The target is a tail fiber assembly protein from Pseudomonas.

Target sequence: MIYYCESTGGFYEDQVNKKAIPDDKVEISAAYRLELLKGQVQGQCIVADDKGYPVLIDVQPPSEQELRAEALAKRDDLVREASTKIATLQDAVDLGEATTEEQAALIEWKRYRIALMRIDQQPGFPRDTQWPAQPGTTQTD

Starting minibinder: SPSERRAAQIRFFRRFRKRLPRRFQRAYRRFKRSGGSPRELERLMDVIIELFIKVDQFINQLEAELD

Computed backbone of the complex, before any changes:
Amino acid sequence: MIYYCESTGGFYEDQVNKKAIPDDKVEISAAYRLELLKGQVQGQCIVADDKGYPVLIDVQPPSEQELRAEALAKRDDLVREASTKIATLQDAVDLGEATTEEQAALIEWKRYRIALMRIDQQPGFPRDTQWPAQPGTTQTD
Amino acid sequence: SPSERRAAQIRFFRRFRKRLPRRFQRAYRRFKRSGGSPRELERLMDVIIELFIKVDQFINQLEAELD
């Protein structure tokens, strides 16, 4: 038996744990679970109807608030990566061991990080964000 | 406490599960745009679905152990 629970958004199998399945469970077939999961991969959302049964709906375009949150999460990941690179390059400079290439790279990574920290100041942010090119790549627009 | 730590784990993995659809959708779309064959796309679909099912099973096992 396969169940869906709106309260957790999860699928449950009584073979795994019958006693811990939430009270709002509704039974579905294995074939229907497969259909729901395929639709989800292809861009649909699984939501409960008014009886708690899972159905597919089309994903609406993300709101501006959702686009903003996604862009800032991407920015934070890129800043974290840049900060790690800067720290290692800065250590080489501080020890007098940096090559000329490493000294130039340090400046480029710092400029990149500054541009990231200002990403939400772009006129097109978040809908038409112009992401700065990562230093040392040939994949700039 | 052990019970509080388990409850926190369950909440963490439920949030993780909530974010998986978007990540897999992006991976599927990226593969399709790169010229993935219909058979390769079907195989990727099967892998993604198996991972979703395994994540649900894992969370369900954690919930069982809370008791």

All structures and binding effects described here are computed, and none has been measured.

The first mutant carries Q61->Y, in the binder's second helix, and is predicted to be a weaker binder than the starting design. The glutamine only grazes the target's V16, and the larger tyrosine finds no lasting partner. Binder D56 and E63 also stop resting against the target's F11 and Y12, respectively, so the ring may disturb the fit nearby. The edit is dropped.

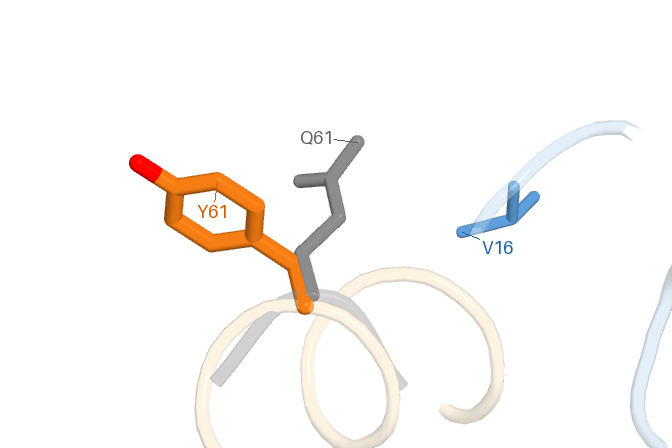
Q61->Y near the target's V16, with the old side chain in gray, the new one in orange and target residues in blue. These views use one predicted model apiece and draw its polar contacts as dashes; the text goes by what most predictions agree on, which may be fewer bonds.

Making Q57->R and N60->Q together, both in the second helix, is predicted to be helpful. Binder Q57 forms a hydrogen bond with the target's E13. Arginine turns this into a salt bridge and lies against target E13 and V16, although it comes near the like charge of target R33. At position 60, glutamine keeps the asparagine's contacts with target Y12 and V16 and, being one carbon longer, reaches the backbone of target E13 and N17 to form hydrogen bonds. These gains apparently outweigh binder E63 losing hold of target Y12, though this mutant cannot divide the credit between its edits. It becomes the best design so far, and both edits are carried forward.

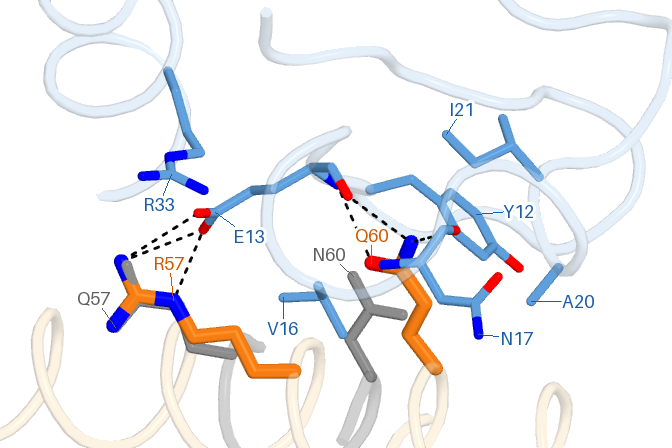
Q57->R and N60->Q among the target's Y12, E13, V16, N17 and R33.

The pair P21->R, in the first helix, and Q61->H, in the second, is predicted to be harmless but no improvement. Arginine leans on the target's Q40 as proline did, and histidine skims target V16 as glutamine did. With only small shifts elsewhere, the new side chains largely repeat the old roles. Neither is kept.

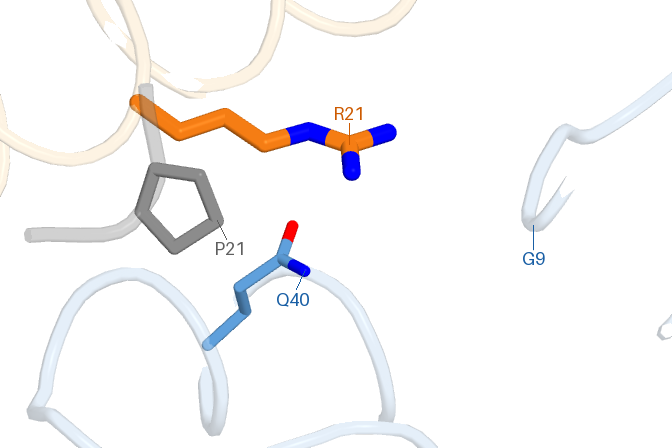
P21->R by the target's G9 and Q40, with the old binder superimposed on the new pose.

With R57->H and Q60->K, the mutant is expected to be a far weaker binder. It cannot be placed reliably on the target, so its contacts are unknown, but the chemistry suggests a cause. Histidine is shorter than arginine and mostly uncharged, making it a poor salt-bridge partner for target E13. Lysine lacks the amide with which binder Q60 bonds to the target's backbone. Either change could be responsible, and both are discarded.

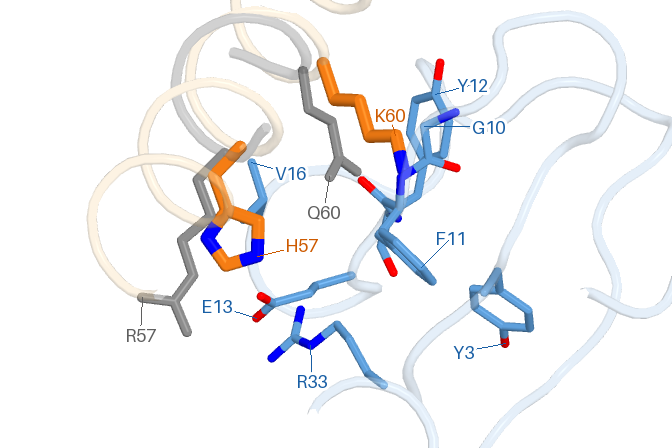
R57->H and Q60->K near the target's Y12, E13, V16 and R33, with the mutant superimposed on the earlier design's pose.

Combining R22->F in the first helix with I53->L in the second leaves predicted binding about the same. Binder R22 has no regular partner in this design, while phenylalanine reaches the target's P61. Leucine, an isomer of isoleucine, covers the same target residues, R33 and L37. The added contact brings no clear benefit, and the best design so far stands.

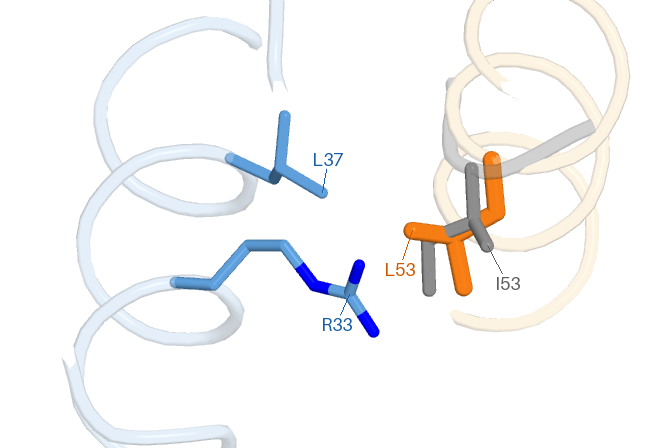
I53->L beside the target's R33 and L37, with the old binder overlaid on the new pose.

The edits R26->H in the first helix and I48->K in the second are together predicted to be harmful. Position 26 makes no persistent contact with either side chain. Lysine still touches the target's V41, but it brings a charge to a nonpolar spot. Binder Q25 and Y28 both lose V41, and Q25 also loses a hydrogen bond to the backbone of target Q40, while other contacts form. A disturbed fit around the valine is a plausible cause, though the edit at 26 may contribute. Both are dropped.

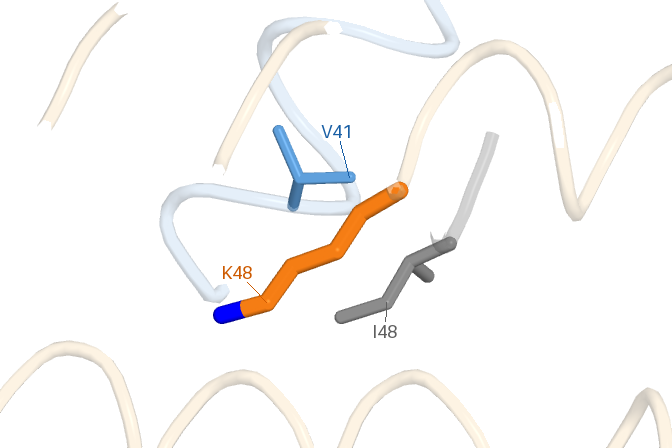
I48->K next to the target's V41.

A mutant with R26->K and Q60->I is also expected to be a weaker binder. The edit at 26 preserves the charge, and neither side chain holds on to the target. Isoleucine at 60 retains the contacts with target Y12 and V16, but its hydrocarbon side chain cannot form hydrogen bonds to the backbone of target E13 and N17. Losing those bonds is the likeliest explanation, which suggests that filling this space is not enough. The edits are set aside.

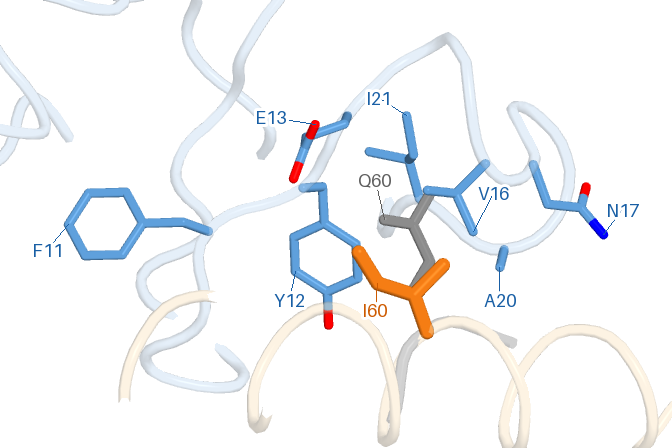
Q60->I among the target's Y12, E13, V16 and N17.

Two edits in the second helix, M45->L and I53->R, are predicted to be harmless overall. Methionine spans the target's K38, V41 and Q42, and the shorter leucine keeps the first two. Arginine at 53 gives up the isoleucine's snug contacts with target R33 and L37 and sits near the positive charge of that R33. Meanwhile, binder R57 moves clear of the same charge, and binder R17 gains a hydrogen bond to target Q40. Gains and losses may cancel, and neither edit is adopted.

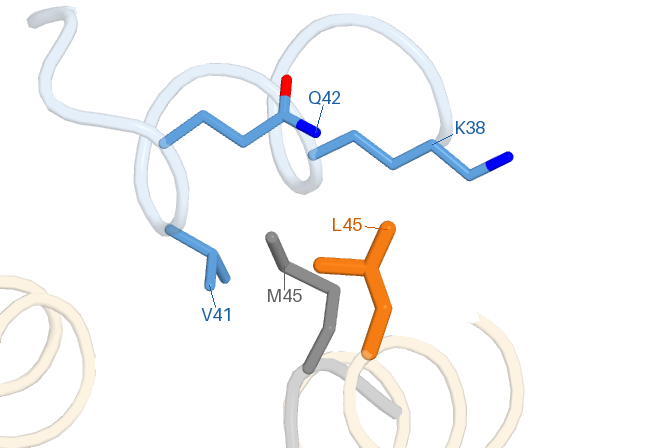
M45->L beside the target's K38, V41 and Q42.

On its own, R17->L in the first helix is predicted to be harmful. The arginine only brushes the target's G9 and F11, and leucine loses even that. Farther along the helix, binder Q25 and Y28 come away from target V41, and Q25 loses its bond to the backbone of target Q40. New contacts from binder R14 and E63 to target Y12 do not compensate. The long, charged side chain may help seat the first helix, and R17 stays.

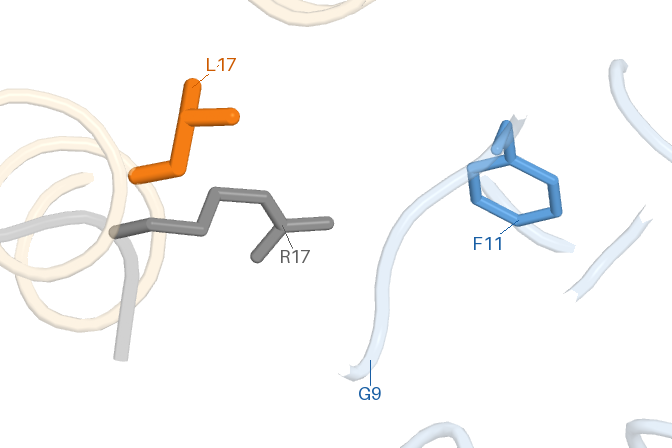
R17->L near the target's G9 and F11.

Predicted binding hardly changes with E40->A and F52->K, both in the second helix. Binder position 40 is out of regular contact before and after. At 52, lysine lies against the target's L37 as phenylalanine does, presumably using the hydrocarbon stretch below its charged tip. The pair is tolerated but is not carried forward.

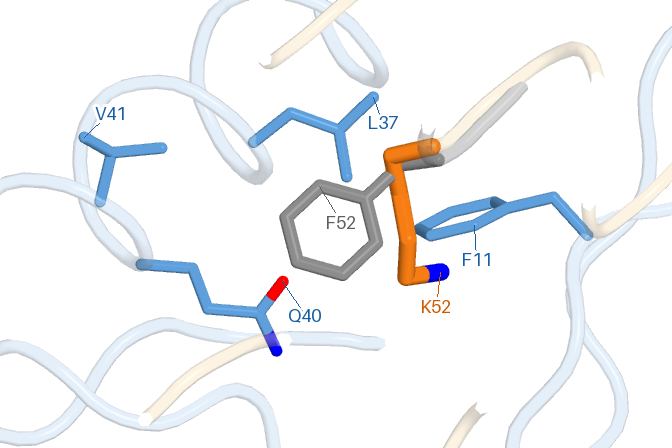
F52->K among the target's F11, L37, Q40 and V41.

Pairing R30->H in the first helix with Q61->I in the second gives a mutant expected to bind more weakly. Neither side chain at 30 engages the target, and isoleucine at 61 fits more closely against target V16 than glutamine does. The contacts therefore do not explain the result, and a closer nonpolar contact is no guarantee of a better design. Both edits are dropped.

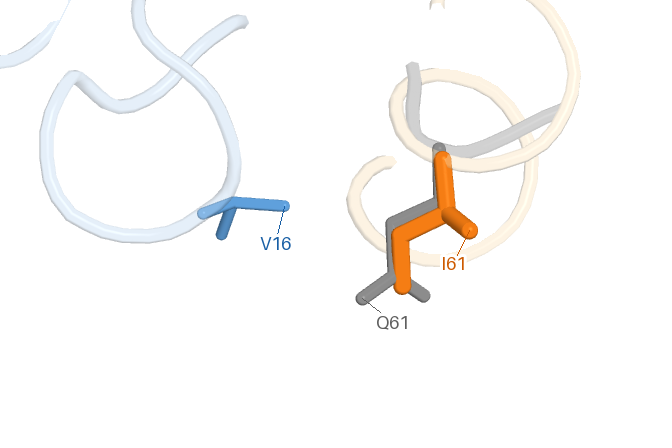
Q61->I by the target's V16, with the old binder superimposed on the new pose.

The single edit Q61->R is predicted to be helpful. Like glutamine, arginine only grazes the target's V16, so the visible gains lie elsewhere. Binder E63 regains its hydrogen bond and close contact with target Y12, and binder R14 settles against target T8. The effect may be indirect, since arginine suits a helix and a solvent-exposed edge. Similar gains appear in mutants that are no better, however, so the cause remains uncertain. This is now the best design so far, carrying R57, Q60 and R61.

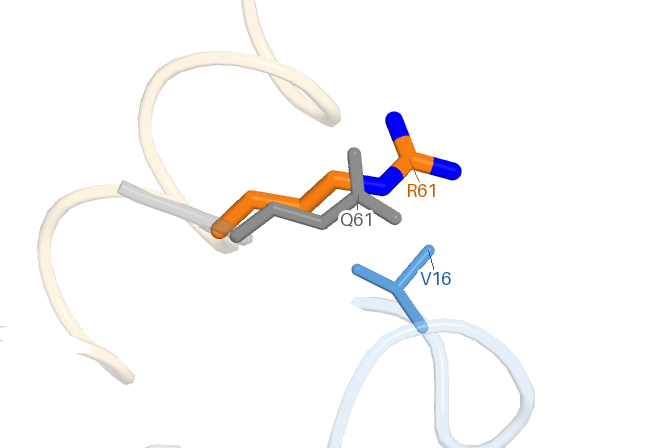
Q61->R by the target's V16.

Made alone on this design, F52->K is predicted to be harmless. Phenylalanine here touches the target's L37 and V41, and lysine keeps only L37. Together with the earlier mutant containing K52, this suggests that the position does not need an aromatic ring. Lysine offers no advantage, so F52 remains.

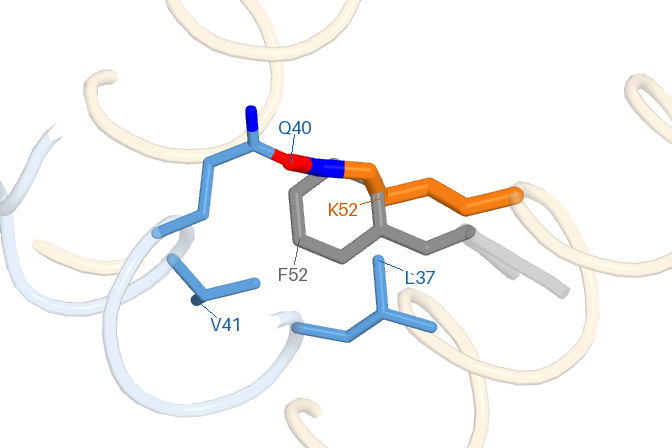
F52->K beside the target's L37, Q40 and V41.

The first-helix edits R14->N and R33->G are predicted to be very harmful together. The short asparagine loses the arginine's contact with target T8. Binder position 33 has no lasting target contact either way, but glycine tends to destabilize helices and could loosen the binder's fold. In the other helix, binder D56 loses target F11 and binder E63 loses target Y12. The damage thus spreads beyond the edited sites and cannot be assigned to one of them. Neither edit is kept.

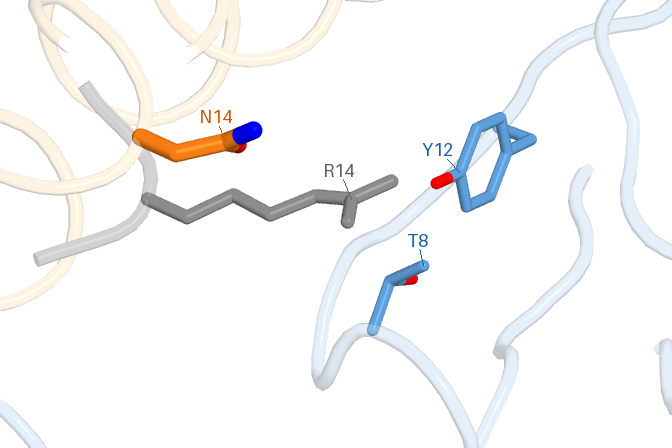
R14->N near the target's T8 and Y12.

With R57->Y alone, the mutant is expected to be a much weaker binder. Tyrosine still meets the target's V16, but the contact and salt bridge with target E13 disappear. Binder Q60 also loses its bond to the backbone of target N17, and binder R14 and R17 both release target T8. This single edit isolates the importance of position 57. Arginine's pairing with E13 seems to anchor the surrounding interface and to be worth its proximity to target R33. R57 is retained.

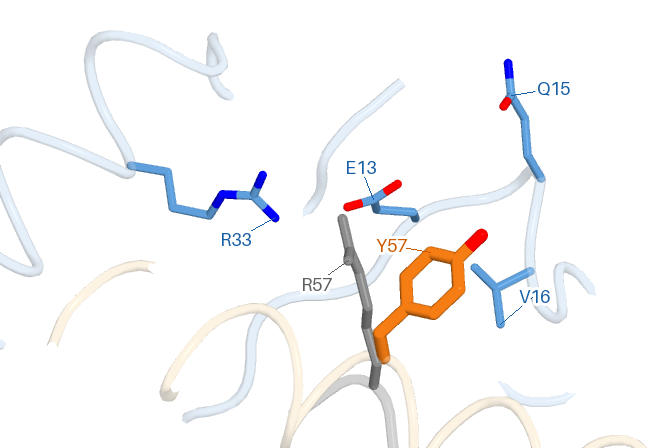
R57->Y among the target's E13, Q15, V16 and R33.

Predicted binding falls with R14->Q and R61->L. Glutamine at 14 fails to hold the target's T8, while leucine at 61 presses more closely on target V16. Binder R17 shifts its hydrogen bond from the backbone of target T8 to that of G9. Binder D56 trades its close fit on target F11 for a backbone hydrogen bond, and binder E63 loses its bond to target Y12. Either edit could be at fault, but once again closer contact with V16 from position 61 accompanies a poorer design. Both arginines stay.

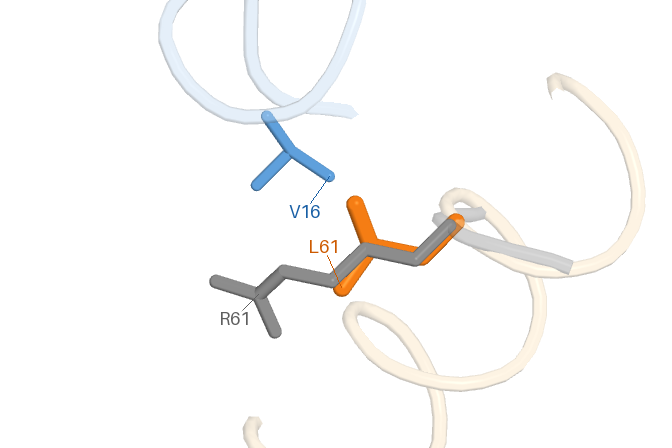
R61->L by the target's V16, with the old binder overlaid on the new pose.

Near the end of the second helix, E63->L is predicted to be harmful. Glutamate rests against the target's Y12 and forms a hydrogen bond with it, whereas leucine cannot make that bond and only skims target Y12 and A20. Elsewhere, binder R17 swaps its bond to the backbone of target T8 for one to Q40, and binder I49 loses target L34. A polar partner for the tyrosine appears to suit this site, and the edit is dropped.

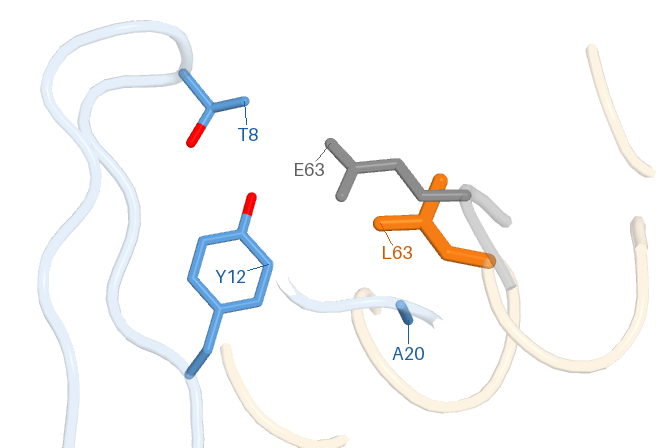
E63->L near the target's T8, Y12 and A20.

The combination of M45->L and I48->Y is predicted to be harmless, with no clear gain. Leucine again keeps the target's K38 and V41 and gives up Q42, which binder Y28 now touches. Tyrosine at 48 extends beyond the isoleucine's contact with target V41 to reach L37 and Q40, forming a hydrogen bond with the latter. The site has room for a larger side chain, but the extra contacts do not translate into a better design. The best design so far is unchanged.

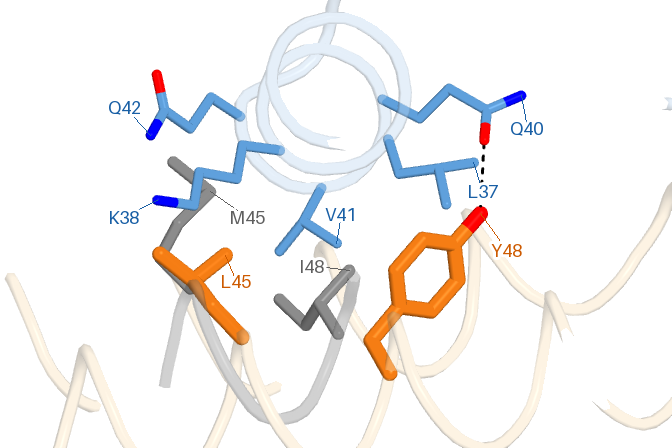
M45->L and I48->Y along the target's L37, K38, Q40, V41 and Q42.

With P21->L in the first helix and A64->G in the second, the mutant is expected to bind about as well as the best design so far. Leucine adds target V41 to the proline's contact with target Q40. Glycine, lacking the alanine's methyl group, only brushes target N17 and A20. Binder Y28 gains a contact while binder R17, Q25 and I49 each give one up, and these small changes may offset one another. Neither edit is kept.

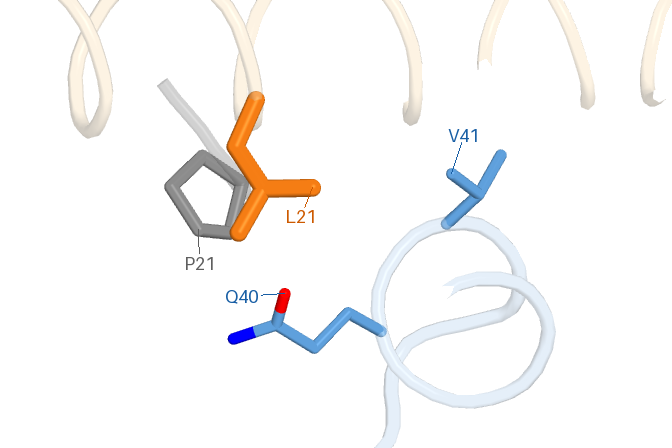
P21->L beside the target's Q40 and V41.

The best design overall carries Q57->R, N60->Q and Q61->R. It is predicted to be a stronger binder than the starting design, and its interface is modelled with confidence.

Final sequence: SPSERRAAQIRFFRRFRKRLPRRFQRAYRRFKRSGGSPRELERLMDVIIELFIKVDRFIQRLEAELD

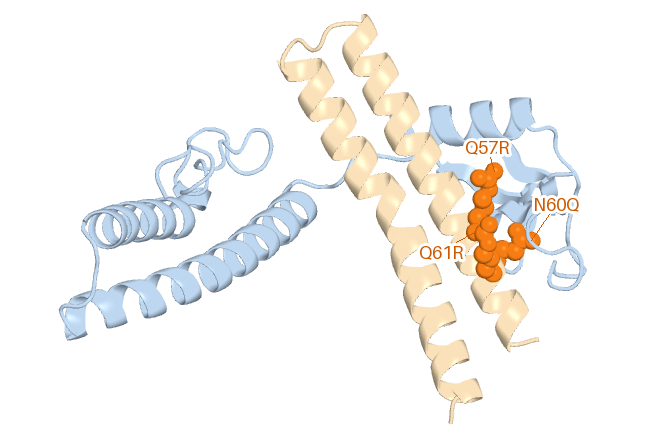
The whole final complex, with the target in pale blue, the binder in pale orange and the side chains that differ from the start as orange spheres.

Against this target, the predictions favor polar side chains with enough reach along the target's stretch from F11 to N17. The clearest preference is for arginine at binder position 57, paired with target E13. Glutamine is favored at 60, where it can bond to the target's backbone, and glutamate at 63, as a partner for target Y12. At 61, arginine does best despite making little direct contact. Arginines at binder 14 and 17 are also favored beside target T8, although the evidence for 14 comes only from paired edits.

The target's helix around L34, L37, K38 and V41 is covered by largely nonpolar side chains at binder positions 45, 48, 49, 52 and 53, with binder Q25 and Y28 also meeting V41. The predictions allow some variety here, including leucine at 45, tyrosine at 48, lysine at 52 and leucine or arginine at 53, but none of the mutants carrying these is an improvement. In the final model, binder R22 and R26 also form salt bridges with target E66 and E70, whose value no mutant isolates.

The predictions argue against tyrosine at binder 57 or 61 and leucine at 17 or 63. Paired edits also counsel against histidine at 57, lysine or isoleucine at 60, branched nonpolar residues at 61, lysine at 48, shorter side chains at 14 and glycine at 33. Overall, they favor keeping the salt bridge and hydrogen bonds around the target's Y12, E13 and N17 over adding nonpolar contact.